# Mutating a nanobody against a bacterial DUF2188 protein

The starting design is a 115-residue nanobody that sits across the β-strands and adjoining loops of its target, a bacterial DUF2188 domain-containing protein. All structures and binding effects described here come from computation, not experiment.

Target sequence: MAEKKPAVHTVPNKDGGWDNKQDGKTISHHPTKAAAEESGRRAAKQDKTEHRIHNKDGKISNANSYGNDPIPPKDKN

Starting nanobody: QLQLVESGGGLVQAGGSMRLSCAASRNITHYELGWHRQAPGKQRELVAKILDDYIFYADSVKGRFTISRDNTKNTVYLQMNSLKVEDTAVYYCAALSYYSSDLYWGQGTQVTVSS

A model of the two together, with the target as the first chain:
Amino acid sequence: MAEKKPAVHTVPNKDGGWDNKQDGKTISHHPTKAAAEESGRRAAKQDKTEHRIHNKDGKISNANSYGNDPIPPKDKN
Amino acid sequence: QLQLVESGGGLVQAGGSMRLSCAASRNITHYELGWHRQAPGKQRELVAKILDDYIFYADSVKGRFTISRDNTKNTVYLQMNSLKVEDTAVYYCAALSYYSSDLYWGQGTQVTVSS
Repeated sequence: MAEKKPAVHTVPNKDGGWDNKQDGKTISHHPTKAAAEESGRRAAKQDKTEHRIHNKDGKISNANSYGNDPIPPKDKN
Repeated sequence: QLQLVESGGGLVQAGGSMRLSCAASRNITHYELGWHRQAPGKQRELVAKILDDYIFYADSVKGRFTISRDNTKNTVYLQMNSLKVEDTAVYYCAALSYYSSDLYWGQGTQVTVSS
């Protein structure tokens, strides 16, 4: 049975810019959030997995699933 | 499938320190781990989370709290220093799978900070 691919995470980098991470690895780094989001989206689409975008306030502001699993809310209070 | 059990909560005086632990029932390497808290009459809020080497802290705890994980012990920690009365809450451990939308919560542990 084919193994499900891990989600792609777009996160802020504390030293500036934004990273895409997958399976414990930084797969790309970009100077802007928009560039990182676009690159992360392509990676998640290629792998048919989720793309989770983390804002600087820690919340996931835009999450897309390319594999049918919904993104759960991080804070429901 | 993934069970999380918090421990380490209790009563502590303001200015004191306390460490919370969250034991997971299976390997946590492929999870985003986090601590949330809920004070009486308030909504649950994210305190800290860790995803690989990416770490986030809420502004209210930055510089005072440290999240860490030990994947070999399947445990997530929250070291809380310089505690304030406003840190009083039930603290919950949370885990979000890298591979699915599954989100798991612990039962919570009470932290009470007295003046």

Residues are numbered sequentially along each chain, not by an antibody scheme. All three binding loops take part. In CDR1, H30 hydrogen-bonds to target D23. In CDR2, K49 hydrogen-bonds to target H54 and G58, D52 meets target G24, and D53 forms a salt bridge with target K21. The same loop lays L51, Y54 and F56 against the target's surface, while framework residue L46 rests on target G58. In CDR3, residues L96 to S100 engage target R52 and the stretch from K4 to A7, largely through backbone hydrogen bonds.

Each variant is made from, and compared with, the best design so far, called the incumbent.

## Variant 1: D52N

Binder D52, in CDR2, lies against target G24 and hydrogen-bonds to its backbone. Replacing it with asparagine gives a much poorer predicted binder, and the starting design stays.

N52 still touches G24 but loses the hydrogen bond. The two side chains are nearly the same shape, so the missing negative charge, close to target K21, is a plausible cause.

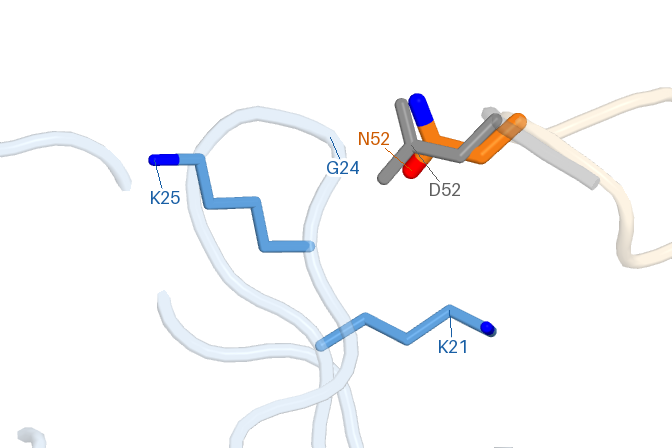
D52N near target K21, G24 and K25, with the old side chain gray, the new one orange and target residues blue. In every panel, a dashed line is a polar contact in that particular model; the description keeps to bonds found in a majority of the models.

## Variant 2: L51Q

Glutamine replaces the CDR2 leucine that rests against target H9. By the model, this variant is far less likely to bind, and it is discarded.

It cannot be placed reliably on the target, so its contacts are unknown. A polar amide may be a poor substitute for a nonpolar cover over the histidine ring.

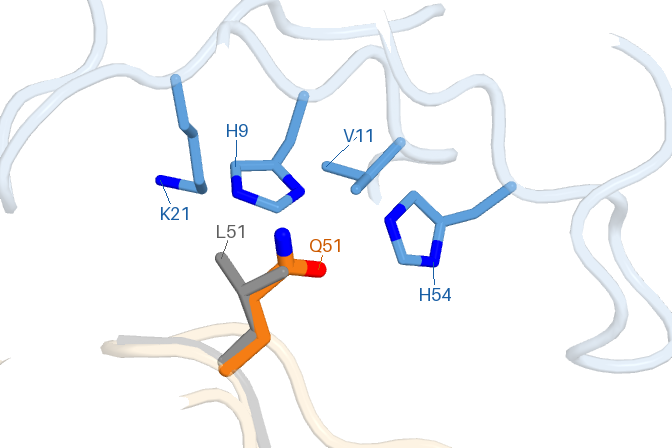
L51Q, overlaid on the incumbent's pose, with target H9, V11, K21 and H54.

## Variant 3: E32Y and S101L

Binder E32 in CDR1, which grazes target H54, becomes tyrosine, and S101 in CDR3, just within reach of target E50 and R52, becomes leucine. The pair is predicted to be severely damaging, and neither mutation is kept.

No dependable binding arrangement emerges. Added bulk or the loss of a negative charge could be responsible, but the two mutations cannot be judged separately.

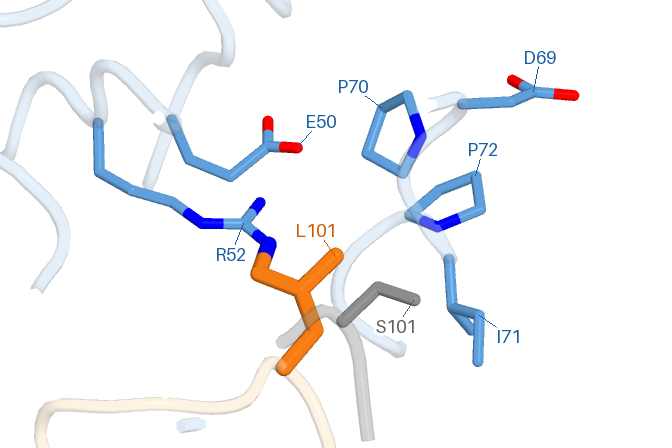
S101L with target E50, R52 and D69 to P72.

## Variant 4: S101Q

Here S101, with its faint contact to target E50 and R52, changes alone to glutamine. The mutation is predicted to be tolerated, with no clear gain, so the incumbent stands.

Q101 leans on E50 and hydrogen-bonds to it, but the nanobody shifts, and the backbones of its S97 and S100 lose their hydrogen bonds to target R52. The gains and losses appear to cancel.

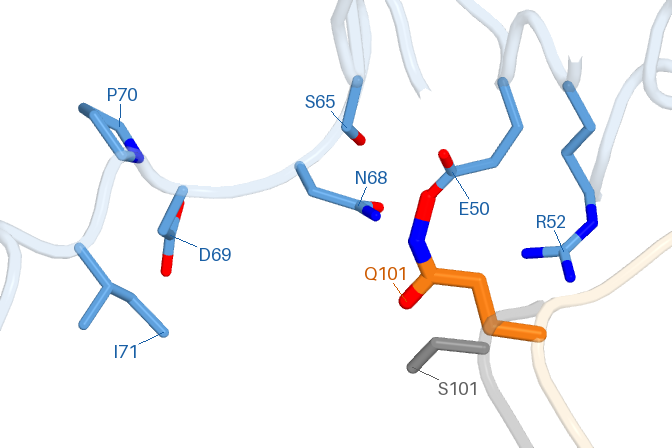
S101Q among target E50, R52, S65 and N68 to I71.

## Variant 5: H30R

In CDR1, the histidine that hydrogen-bonds to target D23 becomes arginine. This variant is expected to be a stronger binder and becomes the incumbent.

R30 lies against D23 and forms a salt bridge with it. Histidine is mostly uncharged at neutral pH, whereas arginine is positive and reaches farther, which probably makes it the better partner for a carboxylate in a loop.

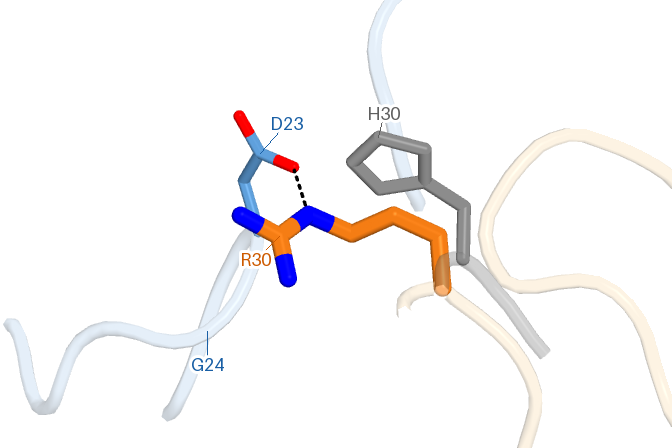
H30R beside target D23 and G24.

## Variant 6: L96W and Y98F

In CDR3, L96, which touches target R52, becomes tryptophan, and Y98, whose backbone hydrogen-bonds to that of target A7, becomes phenylalanine. The result is a better predicted binder, and both mutations are carried forward with H30R.

W96 spans target R52 and I60. F98 keeps the backbone bond and also touches target D23, while binder D52 gains a salt bridge to target K21. The broad indole ring may help by covering more surface, although this comparison cannot divide the credit.

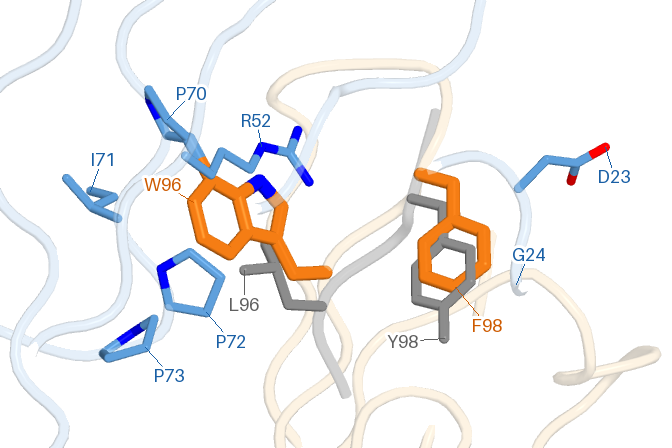
L96W and Y98F with target D23, G24, R52 and P70 to P73.

## Variant 7: Y99K and S101G

Binder Y99 lies along target K4, K5 and P6, hydrogen-bonding to K4 through its backbone and also to target D23. It becomes lysine, while S101, on the fringe of target E50 and R52, becomes glycine. This variant is expected to be a weaker binder and is set aside.

K99 trades the tyrosine's contacts for a salt bridge to target E3, and G101 only brushes E50. As the pose moves, binder E32 pairs with target R52, and W96 leaves target I60 for A7 and H9, but the S97 and S100 backbone bonds to R52 disappear. Either the lost aromatic ring or glycine's flexibility could outweigh the new charge pairs.

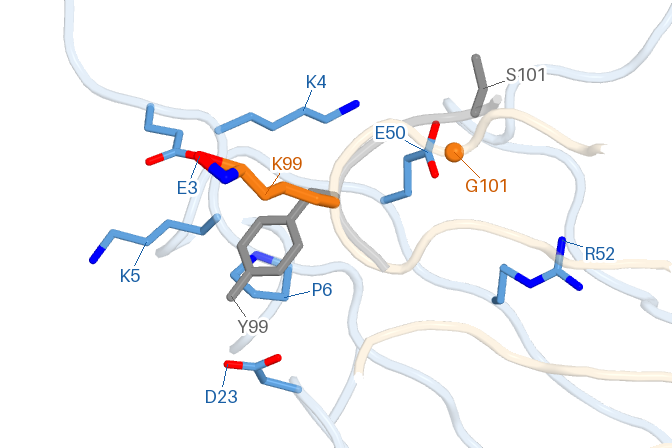
Y99K and S101G with target E3 to P6, D23, E50 and R52.

## Variant 8: K49T

Binder K49, in CDR2, hydrogen-bonds to target H54 and to the backbone of target G58, against which it also rests. Threonine here is predicted to be highly damaging, so lysine stays.

The model finds no trustworthy placement for the variant. Threonine is presumably too short to reach the partners of lysine's terminal amino group.

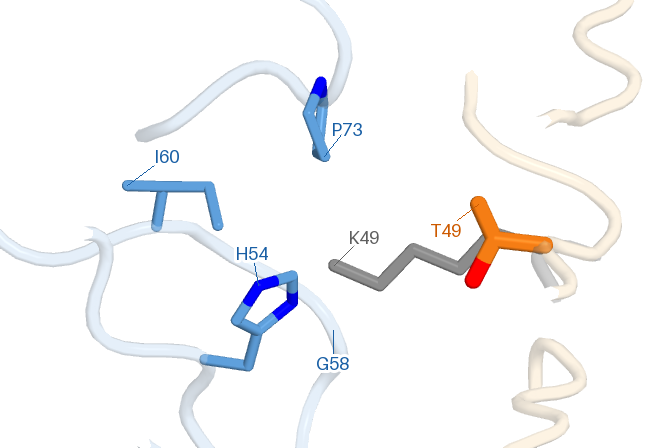
K49T, overlaid on the incumbent's pose, with target H54, G58 and I60.

## Variant 9: F98S

Serine replaces binder F98, which touches target D23 and shares a backbone hydrogen bond with target A7. The model makes this variant more likely to bind, and it takes over as incumbent.

S98 keeps the backbone bond and adds a hydrogen bond to target H9. The nanobody shifts, so that E32 forms a salt bridge with target R52 and presses on target H54, and W96 exchanges target I60 for A7. Binder D52 loses its salt bridge to K21, and S97 its backbone bond to R52. A small polar side chain seems to let the loop settle more favorably beside H9.

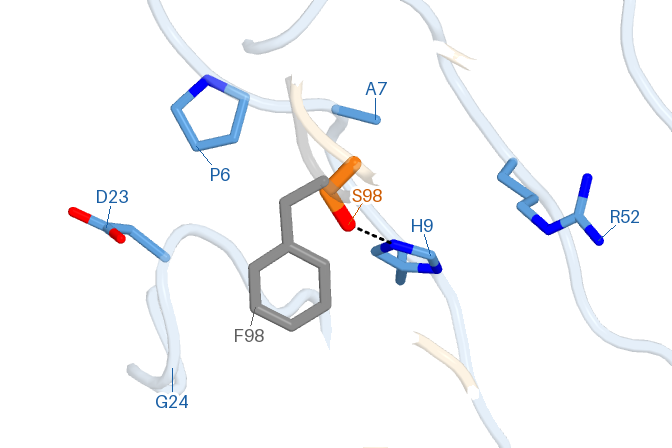
F98S with target P6, A7, H9, D23 and R52.

## Variant 10: Y54I

The ring of Y54, in CDR2, covers target V11, P12 and H54. With isoleucine in its place, the nanobody is a poorer predicted binder, and the mutation is dropped.

I54 touches target V11 and K21, and in the shifted pose binder F56 takes over P12 and H54. However, binder D53 loses its salt bridge to K21, D52 leaves target G24, and E32 leaves target H54. The shorter, branched side chain apparently cannot fill the ring's place without disturbing its neighbors.

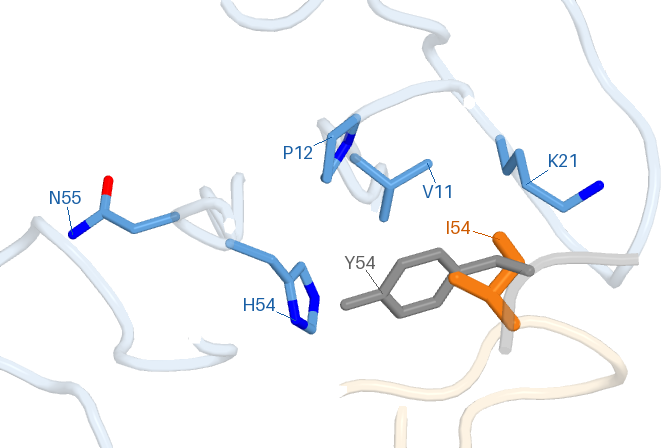
Y54I with target V11, P12, K21, H54 and N55.

## Variant 11: D52Q and Y104A

Binder D52, now resting against target K21 and G24, becomes glutamine, and Y104 in CDR3, which has no lasting target contact, becomes alanine. Together they are predicted to be damaging, and the incumbent is retained.

Q52 keeps those neighbors and adds hydrogen bonds to the backbone of target G24 and K25, while A104 stays unengaged. Binder S98 loses its hydrogen bonds to A7 and H9, and bonds to target K4 in place of Y99. As with D52N, losing the negative charge may matter, but removing Y104 could also unsettle CDR3.

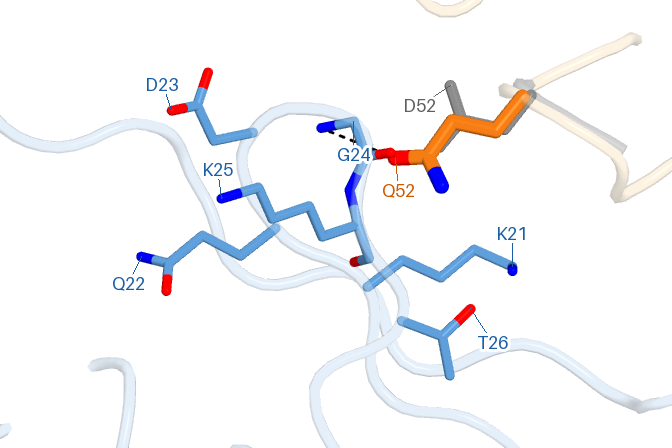
D52Q beside the target stretch from K21 to T26.

## Variant 12: L51H and Y54L

Histidine replaces binder L51, which sits on target H9, and leucine replaces binder Y54, which sits on target V11, P12 and H54. A far weaker binder is expected, and both mutations are rejected.

The modelled complex is too uncertain to yield contacts. The result agrees with the earlier preferences for leucine at 51 and tyrosine at 54, without showing which loss matters more.

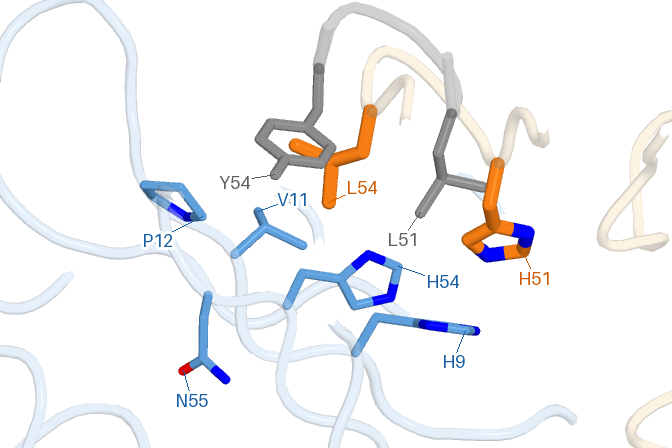
L51H and Y54L with target H9, V11, P12 and H54.

## Variant 13: F56K

Binder F56, in CDR2, lies against target D57 and G58. Mutation to lysine leaves the nanobody much less likely to bind, by the model, so phenylalanine remains.

Although lysine could in principle pair with D57, no convincing pose is found. This site probably favors a flat ring over the exposed glycine backbone more than a complementary charge.

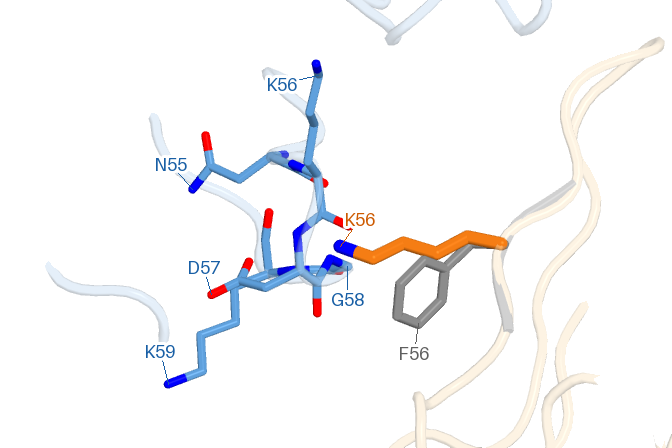
F56K, overlaid on the incumbent's pose, with target N55 to K59.

## Variant 14: D102E

Binder D102, in CDR3, makes no persistent contact with the target. Lengthening it to glutamate gives an equally good predicted binder, or nearly so, and the incumbent is unchanged.

E102 finds no steady partner either. Keeping the same charge outside the contact surface seems to make little difference.

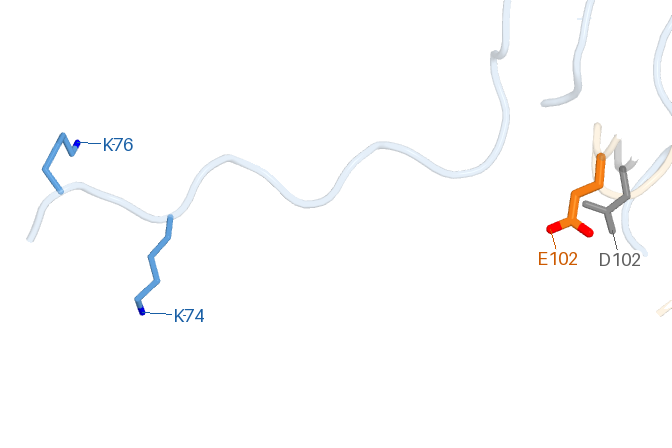
D102E with target K74 and K76.

## Variant 15: W96L

Binder W96, which now covers target A7, H9 and R52, reverts to the original leucine. The reversion is predicted to be strongly damaging, and tryptophan is kept.

L96 reaches only R52. The pose shifts, restoring the S97 and S100 backbone bonds to R52 and the contact of Y99 with target K5, but binder E32 loses its hold on target R52 and H54. This single mutation isolates the value of tryptophan in the present background, where it probably both covers surface and supports the pose that engages E32.

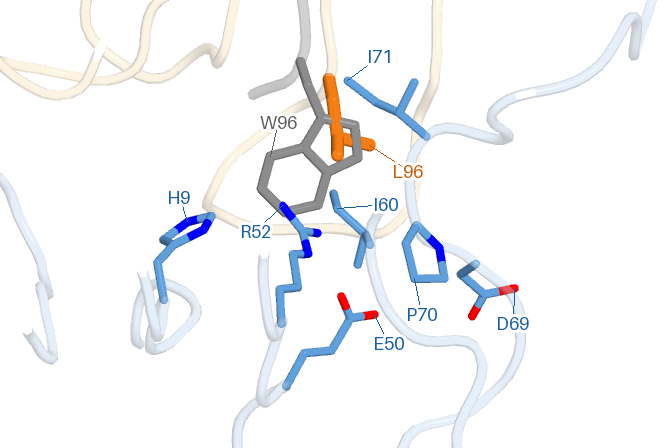
W96L with target H9, E50, R52 and I60.

## Variant 16: W96R

Arginine replaces the same tryptophan over target A7, H9 and R52. The variant is a poorer predicted binder and is not adopted.

R96 touches only R52, bringing like charges together. Contacts elsewhere change much as they do with leucine, and binder S101 also loses a hydrogen bond to target E50. Repulsion may contribute, but since neutral leucine also loses ground, the missing indole is the likelier common cause.

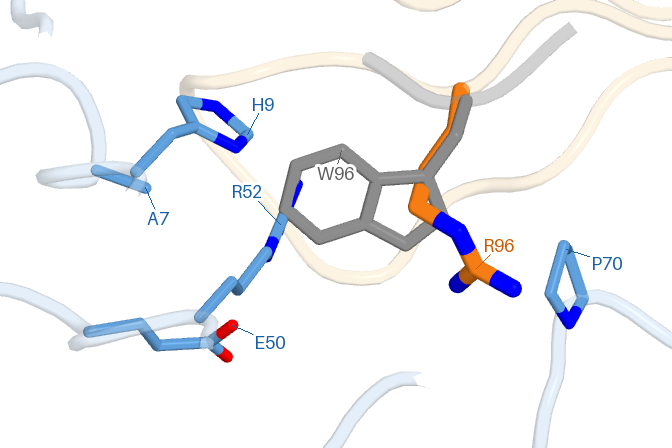
W96R with target A7, H9, E50 and R52.

## The final design and what the target favors

The best design is variant 9, which differs from the start by H30R, L96W and Y98S, the last reached by way of phenylalanine. It is a far better predicted binder than the starting nanobody, and its interface is modelled with confidence.

Final nanobody: QLQLVESGGGLVQAGGSMRLSCAASRNITRYELGWHRQAPGKQRELVAKILDDYIFYADSVKGRFTISRDNTKNTVYLQMNSLKVEDTAVYYCAAWSSYSSDLYWGQGTQVTVSS

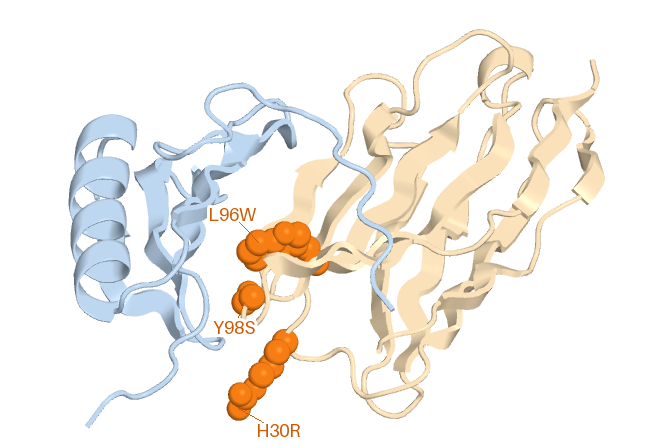
The final complex, with the target pale blue, the binder pale orange and the side chains of R30, W96 and S98 as orange spheres.

The predictions favor broad nonpolar side chains across the target's face: binder W96 over target A7, H9 and R52, L51 on H9, Y54 over V11, P12 and H54, and F56 and L46 at G58. In CDR3, they favor a small polar residue at 98 that hydrogen-bonds to target H9 while its backbone pairs with A7, next to a tyrosine at 99 along the target's N-terminal loop.

Charged binder residues complete the interface: R30 at target D23, E32 at R52, D52 and D53 near K21, and a long K49 reaching H54 and G58. Glutamine at 101 and glutamate at 102 are tolerated without predicted benefit.

The models argue against making 51 or 56 polar, shortening 49, neutralizing 52, or giving up the rings at 54 and 96. A new hydrogen bond or salt bridge should always be weighed against the contacts lost elsewhere.